The surface that this nanobody covered, on a SnoaL-like domain-containing protein from Actinomycetes, consisted of a helical stretch, a neighboring strand and the loops beside them. Every structure and binding outcome described here came from prediction, and nothing was measured.

Target sequence: MPRTPQAVFADHGNRLGTGNLDLISQNYTEDAVLITPEGVLRGRQGVKDGIGRLLADLPDADWQLTPQFAGNVLFLQWTATSATHQATDGVDTFVFRDGLISAQTVRYTLTPRTA

Starting nanobody: QVQLQESGGGLVQPGGSLRLSCAASGFTVRDYNMYWVRQAPGEGREWVSVIMRDGGSTYYADSVKGRFTIARDNVKNTLYLLMDSLKSDDTAVYYCAANRLTEEDWILKFHWGQGTQVTVSS

Predicted starting complex, target first:
């Protein structure tokens, strides 16, 4: 039986923490899309490119996640705080298919940390 | 309180071996993803290895595959990194880290040790 969206998302967060883009991308379908304000990234390589940028923007960050699941769709609000920068307005949508992530949108504003 | 303390670093010649230890308190290493991360002078942090809480699946950076082994001892509540065939490029401060994201707790927070210096030089 396929993993639930909740299980897939928890696993995604744990893999995100490793910084290993290959491991992260394996939670996505081969035809997945990652949609950002800068454009659409396609396939597992597109996912690696987009997630790689996120991790470069917010390295080793602490995250707080507020998910709302509806069937195979997740609306996610998030904050992230790294040593030098933060995002306080993160919003993603995830779509799941067959126990994998098939689509994701992501938007956040990167700001310097208030000391 | 959660605490991670690394040890076992030092000066070693190329081709040598070291074993790093990370003693954990305030949580059970079995229940967390456990990481080794290194930072060389003038470089960003590089994730070296992880042992996952789910069943002990292990992953390694390409730069260390076949040379480094991550392991944990649940009785001693300790994480290890066995480093073999060391090269000058392995010179760095090595950090132990831990995190855990679950369906019951949607906070992903890393706990970090203070680091231990490994220097590979002749």
């Amino acid at each position: 039986m396929p993993r639930t969206p909740q299980a897939v998302f928890a696993d995604h967060g744990n893999r995100l923490g490793t910084g290993n883009l290959d491991l992260i991308s394996q939670n996505y379908t081969e035809d997945a899309v990652l949609i950002t304000p800068e454009g659409v990234l396609r396939g597992r390589q597109g996912v690696k490119d987009g997630i790689g940028r996120l991790l470069a923007d917010l390295p080793d960050a602490d995250w707080q996640l507020t998910p709302q699941f509806a069937g195979n769709v997740l609306f996610l609000q998030w904050t992230a705080t790294s040593a030098t920068h933060q995002a306080t307005d993160g919003v993603d949508t995830f779509v799941f298919r067959d126990g994998l992530i098939s689509a994701q949108t992501v938007r956040y504003t990167l700001t310097p940390r208030t000391a | 309180q959660v605490q991670l303390q690394e040890s076992g670093g030092g000066l070693v010649q190329p081709g040598g071996s070291l074993r790093l230890s990370c003693a954990a308190s305030g949580f059970t290493v079995r229940d967390y993803n456990m990481y080794w991360v290194r930072q060389a002078p003038g470089e960003g942090r590089e994730w070296v290895s992880v042992i996952m809480r789910d069943g002990g699946s292990t992953y390694y950076a390409d730069s260390v595959k076949g040379r480094f082994t991550i392991a944990r001892d649940n009785v001693k509540n300790t994480l290890y990194l066995l480093m073999d065939s060391l090269k000058s490029d392995d010179t760095a401060v090595y950090y132990c880290a831990a995190n855990r994201l679950t369906e019951e707790d949607w906070i992903l927070k890393f706990h970090w040790g203070q680091g231990t210096q490994v220097t590979v030089s002749s």

Nanobody residues were numbered sequentially along the chain, without an antibody scheme. Each step made one or two swaps in the template, meaning the best binder so far, and was compared with it.

For asparagine in place of Trp106 and phenylalanine in place of Leu108, both in the CDR3 loop, predicted binding was far lower. Trp106 had rested against the target's Phe9, Ala10, Leu65, Pro67 and Phe69, and both original residues had formed backbone hydrogen bonds with the target's strand. No reliable binding arrangement remained. Small, polar asparagine probably suited that hydrophobic patch poorly, although this step could not separate the swaps.

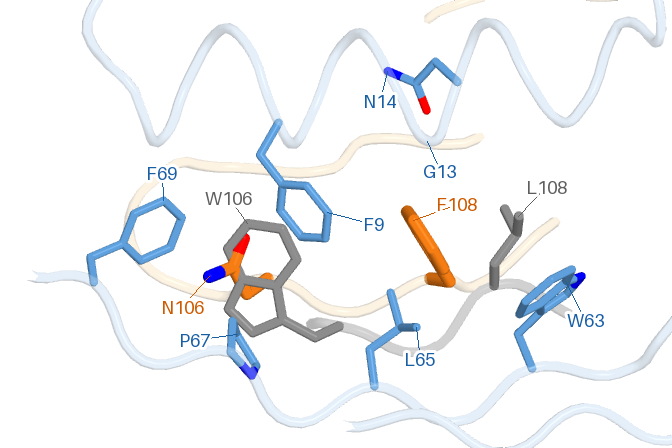
Asparagine in place of Trp106 and phenylalanine in place of Leu108, with old side chains gray, new ones orange and target residues, including Phe9, Trp63 and Leu65, blue. Throughout, dashed lines are the polar contacts of just the one model drawn; the description keeps to bonds found in a majority of the models.

Compared with the template, the binder carrying histidine in place of Tyr35, in CDR1, lost predicted affinity. Tyrosine had leaned on target Thr18, which the shorter histidine only grazed, suggesting that reach mattered. The salt bridge from binder Lys109 to target Asp62 also disappeared.

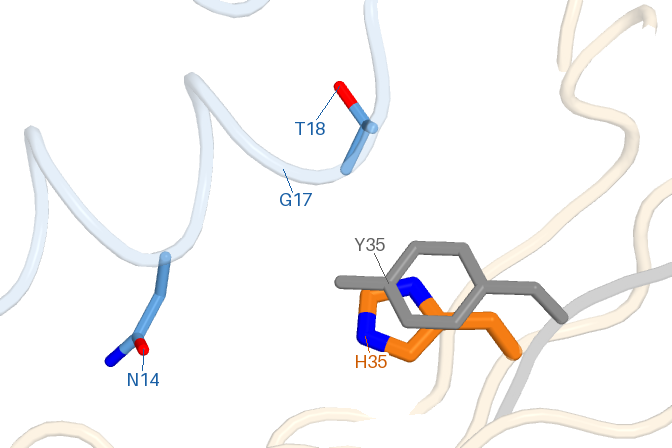
Histidine in place of Tyr35, near target Gly17 and Thr18.

When serine in place of Leu108 was modeled, the complex was greatly destabilized. Leucine had lain against target Trp63, and the variant found no convincing position. Serine can make the same backbone hydrogen bonds, so the missing hydrophobic side chain was the likely cause.

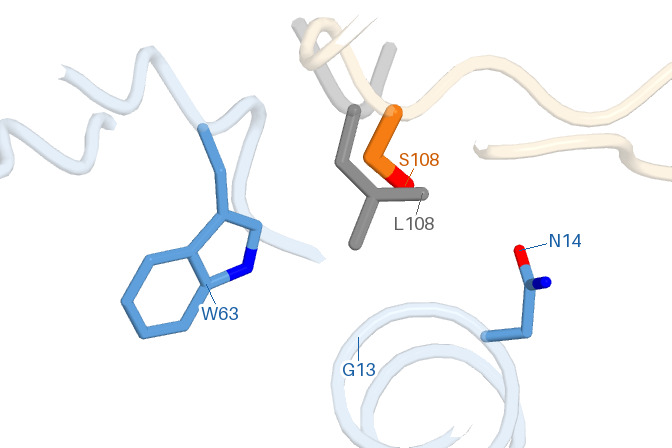
Serine in place of Leu108, near target Gly13, Asn14 and Trp63.

For valine in place of Glu103, in CDR3, computed binding was lower. Glutamate had touched target Gln6 and hydrogen-bonded to the backbone of target Ala7. Valine, whose short side chain cannot form such a bond, kept no lasting contact, and the binder's Lys109 salt bridge was again lost.

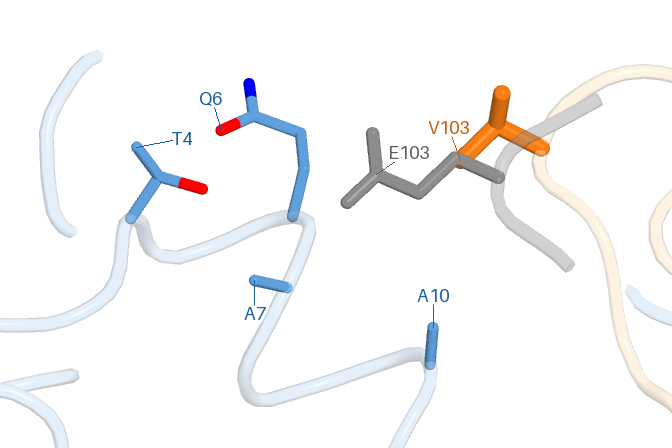
Valine in place of Glu103, near target Gln6 and Ala7.

Relative to the template, the binder with tryptophan in place of Phe110, in CDR3, gained predicted affinity. Like phenylalanine, tryptophan covered target Gly17, but it also reached target Asp60, while its backbone hydrogen-bonded to target Asp62. Spanning helix and loop with a larger ring apparently outweighed losing the binder's Lys109 salt bridge and Glu103 hydrogen bond. This design became the template.

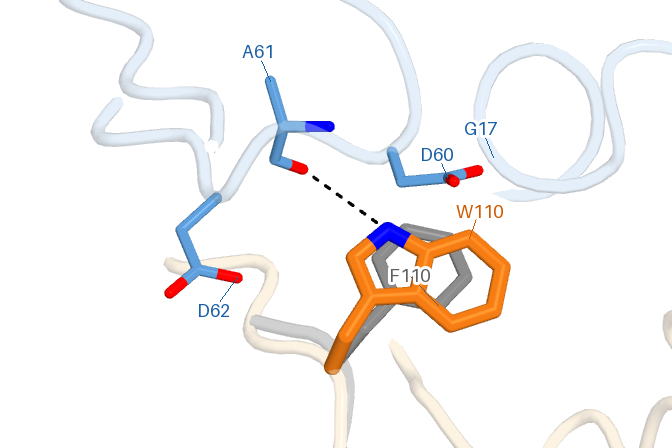
Tryptophan in place of Phe110, near target Gly17, Asp60 and Asp62.

When isoleucine in place of Thr58, in CDR2, and serine in place of Ile107, in CDR3, were modeled, the complex was essentially unaffected. Position 58 had no persistent target contact either way. Ile107 had rested on target Gln64, which serine merely brushed, but a new hydrogen bond to that glutamine from the binder's Trp106 backbone may have compensated. Neither swap was kept.

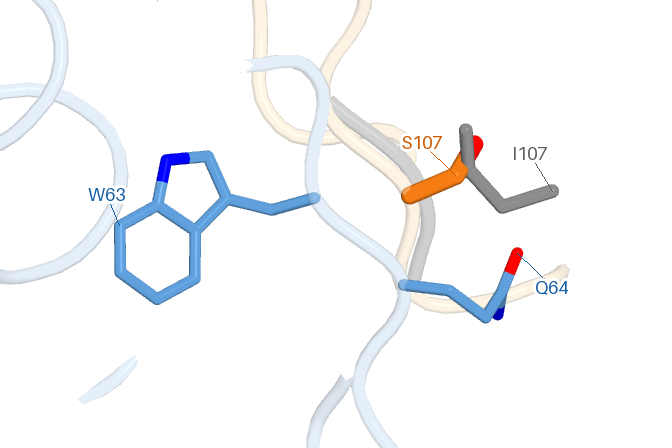
Serine in place of Ile107, near target Trp63 and Gln64.

For asparagine in place of Tyr35 with histidine in place of Leu101, in CDR3, expected binding was much lower. Tyrosine had covered target Gly17 and Thr18, while leucine had fitted among target Ala10, Gly13 and Leu65. The variant could not be placed reliably. Both swaps put more polar groups at packing sites, and either could have been responsible.

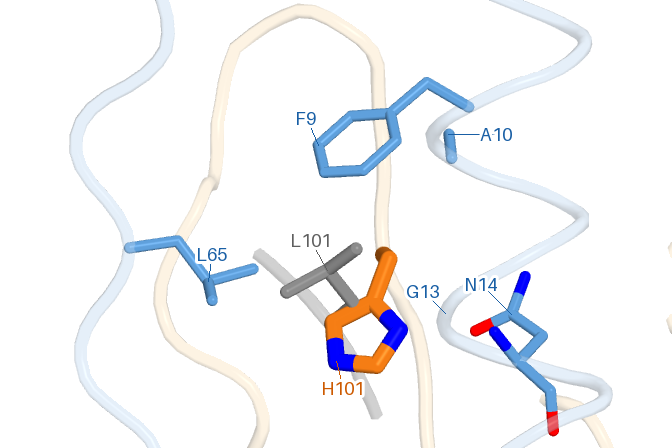
Histidine in place of Leu101, near target Ala10, Gly13 and Leu65.

Against the template, the binder carrying glutamine in place of Asn33, in CDR1, and threonine in place of Ile107 showed a gain in predicted affinity. Asparagine had hydrogen-bonded to target Asn14; the longer glutamine lay against that residue and bonded to its backbone. Threonine only skimmed target Trp63 and Gln64. Elsewhere, binder Tyr35 and Asn99 gained hydrogen bonds to the target's Gly17 backbone. A better fit along the helix seemed plausible, though neither swap could be credited alone. Both entered the template.

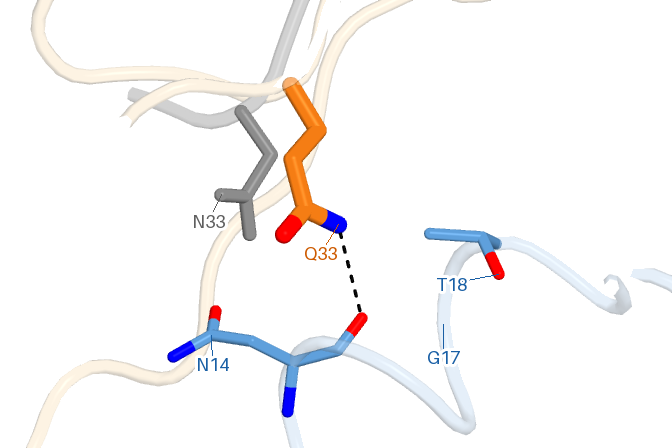
Glutamine in place of Asn33, near target Asn14, Gly17 and Thr18.

When glycine in place of Lys109, in CDR3, was modeled, the complex was severely destabilized. Lysine had still leaned on target Asp62, even without its salt bridge, and no dependable arrangement survived its removal. Glycine may also have loosened the loop segment that met the target's strand.

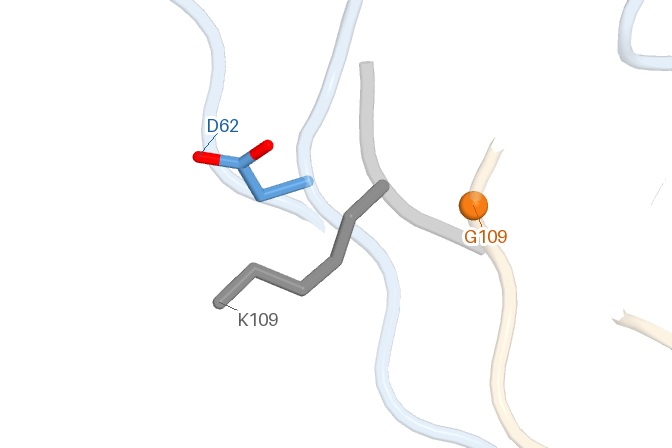
Glycine in place of Lys109, near target Asp62.

For phenylalanine in place of Leu108, this time alone, predicted binding was higher. The ring preserved leucine's packing and backbone hydrogen bond with target Trp63 and extended to target Gly17. Glycine leaves a helix surface exposed, which probably suited a flat ring. The swap joined the template, and its result pointed toward the loss of Trp106 as the trouble in the first step, although the template had changed since.

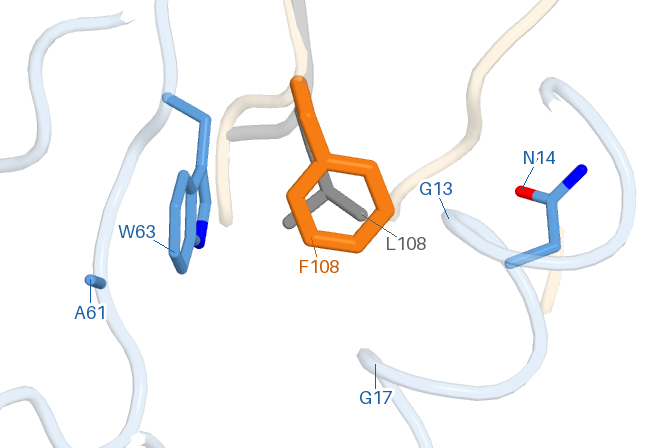
Phenylalanine in place of Leu108, near target Gly17 and Trp63.

Compared with this template, the binder with phenylalanine in place of Arg53, in CDR2, lost computed affinity. Arginine had scarcely reached target Asn14, whereas phenylalanine settled against it, so the contacts did not explain the loss.

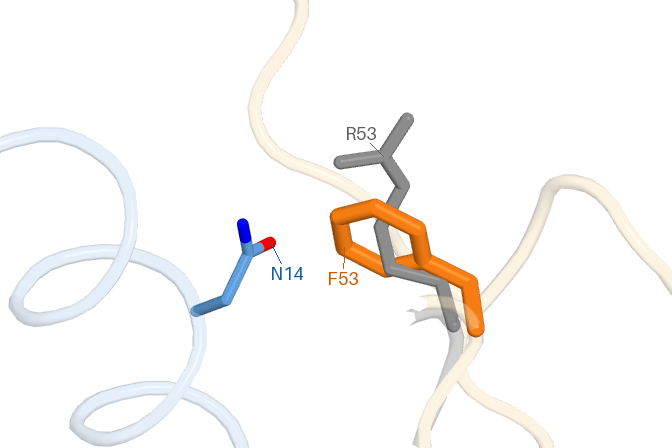
Phenylalanine in place of Arg53, near target Asn14.

With alanine in place of Trp110, the modeled complex was strongly destabilized. Alanine retained none of tryptophan's contacts with target Gly17, Asp60, Ala61 and Asp62. Binder Trp106 also lost its packing and backbone bond with target Leu65, suggesting that the large ring had helped seat other parts of CDR3.

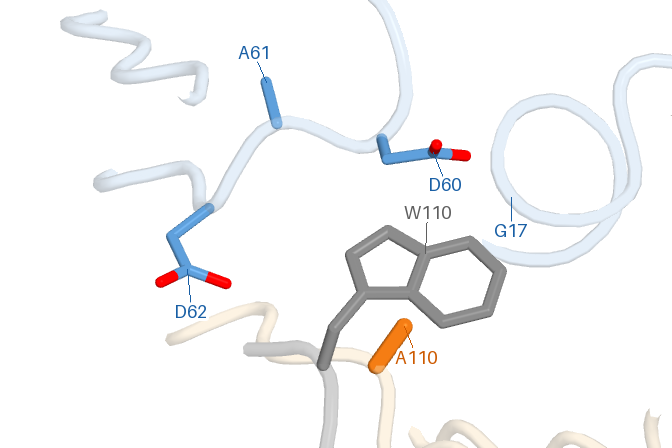
Alanine in place of Trp110, near target Gly17, Asp60, Ala61 and Asp62.

For threonine in place of Arg53, expected binding was lower. Arginine's faint contact with target Asn14 vanished, which seemed too little to account for the result.

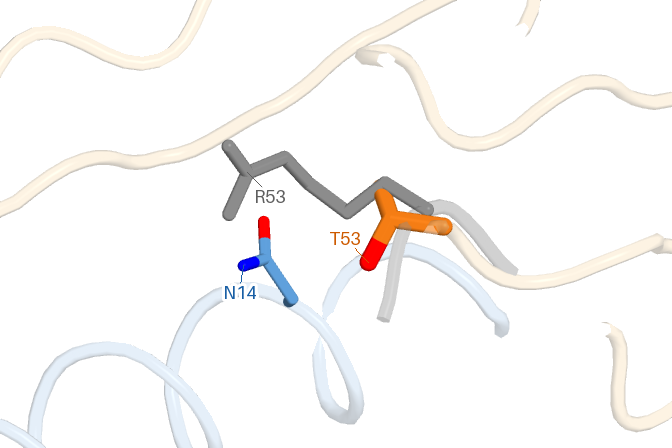
Threonine in place of Arg53, near target Asn14.

Relative to the template, the binder combining threonine in place of Arg53 with asparagine in place of Phe108 showed a large loss of predicted affinity. It had no well-defined position on the target. Since the threonine alone had cost less, removing the ring from target Gly17 and Trp63 probably added to the damage.

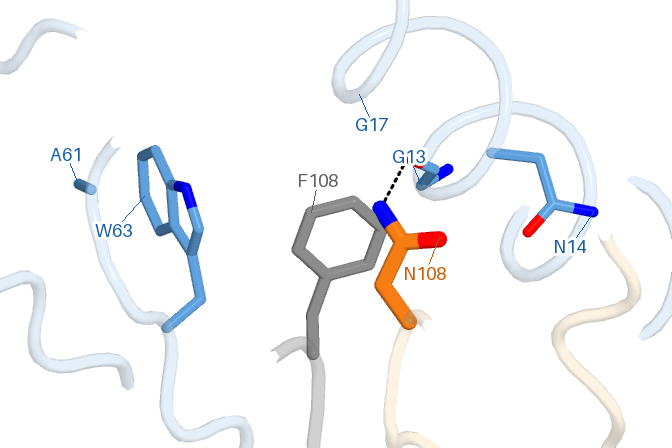
Asparagine in place of Phe108, near target Gly17 and Trp63.

When alanine in place of Tyr35 was modeled, the complex was greatly destabilized. Tyrosine had covered target Gly17 and Thr18 and hydrogen-bonded to the glycine's backbone. A methyl group could presumably do neither job, and no trustworthy arrangement emerged.

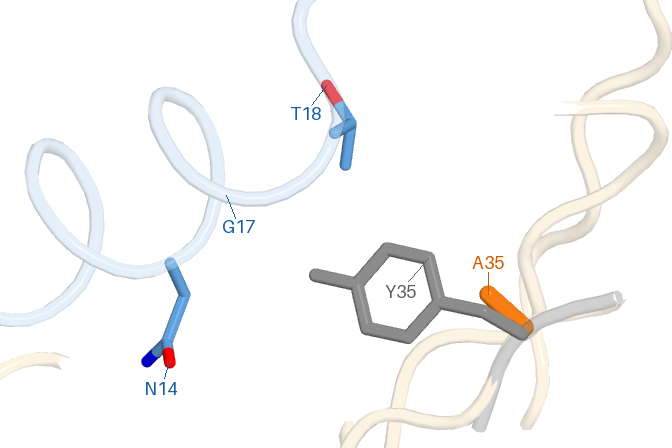
Alanine in place of Tyr35, with the variant laid onto the template's pose, near target Gly17 and Thr18.

For serine in place of Asp54, in CDR2, predicted binding was roughly steady. Aspartate had sat near the similarly negative target Asp11, while serine made no consistent contact. Any repulsion there was apparently cheap, and the template kept its aspartate.

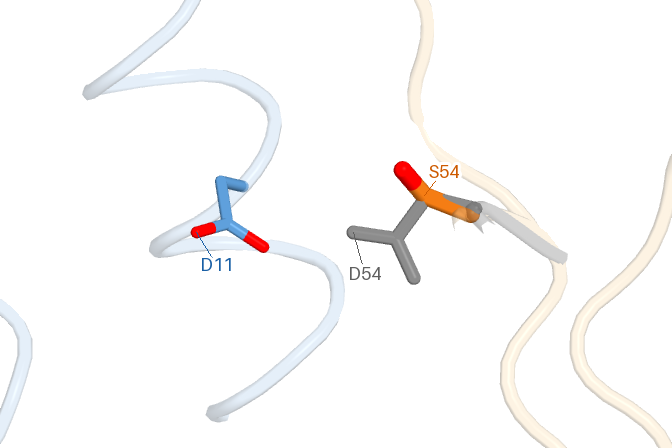
Serine in place of Asp54, near target Asp11.

Against the template, the binder carrying asparagine in place of Arg53 lost predicted affinity. Both side chains only grazed target Asn14, leaving the result unexplained by contacts. Every replacement here had removed a positive charge, so longer-range electrostatics was one possibility.

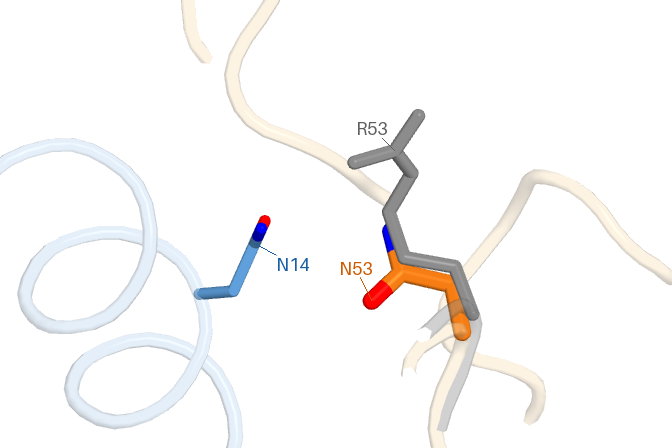
Asparagine in place of Arg53, near target Asn14.

With threonine in place of Leu101, the modeled complex was sharply destabilized. Threonine still touched target Ala10 and kept the backbone hydrogen bond to target Asn14, but fell short of target Leu65. Leucine's value therefore seemed to lie in a hydrophobic side chain long enough to bridge helix and strand.

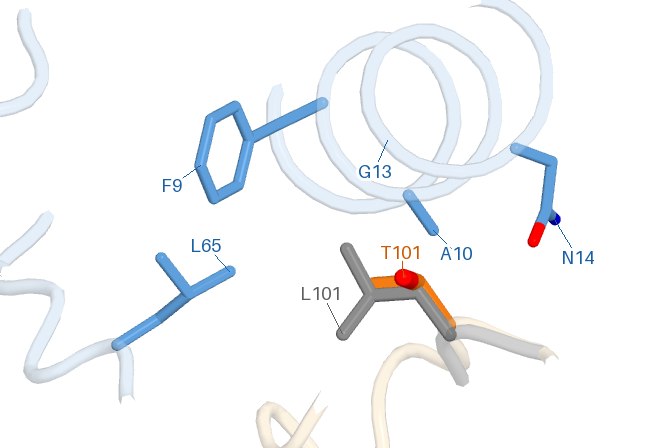
Threonine in place of Leu101, near target Ala10, Asn14 and Leu65.

For glutamine in place of Phe108 and proline in place of Trp110, computed binding was far lower. The original residues had together engaged target Gly17 and the stretch from Asp60 to Trp63, whereas neither replacement held any stable contact. Losing both rings probably hurt, and proline, which lacks a backbone NH, may also have disturbed pairing with the strand.

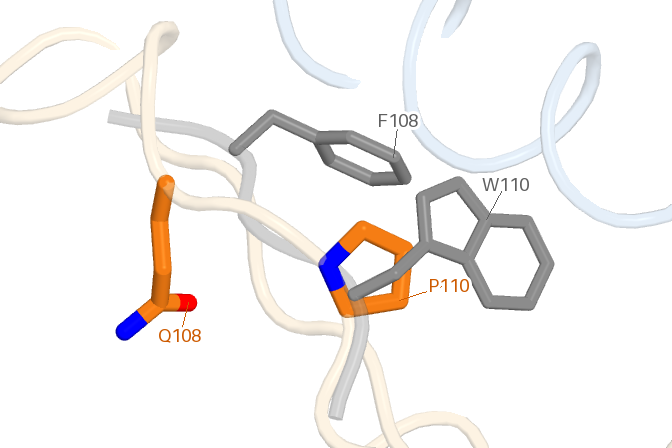
Glutamine in place of Phe108 and proline in place of Trp110, with the old binder laid onto the new pose and no target residues drawn.

The best design overall carried glutamine in place of Asn33, threonine in place of Ile107, phenylalanine in place of Leu108 and tryptophan in place of Phe110. Its predicted binding was far better than that of the starting nanobody, and its interface was modeled with confidence.

Final sequence: QVQLQESGGGLVQPGGSLRLSCAASGFTVRDYQMYWVRQAPGEGREWVSVIMRDGGSTYYADSVKGRFTIARDNVKNTLYLLMDSLKSDDTAVYYCAANRLTEEDWTFKWHWGQGTQVTVSS

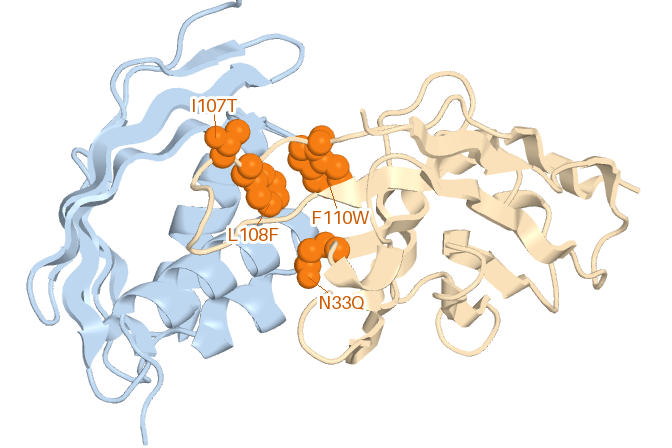
The whole final complex, with the target pale blue, the binder pale orange and side chains that differ from the start as orange spheres.

Against this target, the predictions favored a CDR3 that paired its backbone with the strand while large hydrophobic side chains reached across to the helix. Binder Leu101 linked target Ala10 and Leu65, and binder Trp106 covered the patch around target Phe9 and Phe69. Near target Gly17, larger aromatic side chains were preferred, namely phenylalanine at binder position 108 and tryptophan at 110. Along the helix, the predictions favored the binder's Tyr35 for its reach and hydrogen bonding, and Gln33 at least when accompanied by Thr107.

They also favored keeping the binder's Glu103, Lys109 and Arg53, despite the arginine's minimal contact, while positions 54, 58 and 107 tolerated the swaps tried. The changes most clearly to avoid were small or polar replacements at binder positions 35, 101, 108, 110 and probably 106, along with glycine at 109.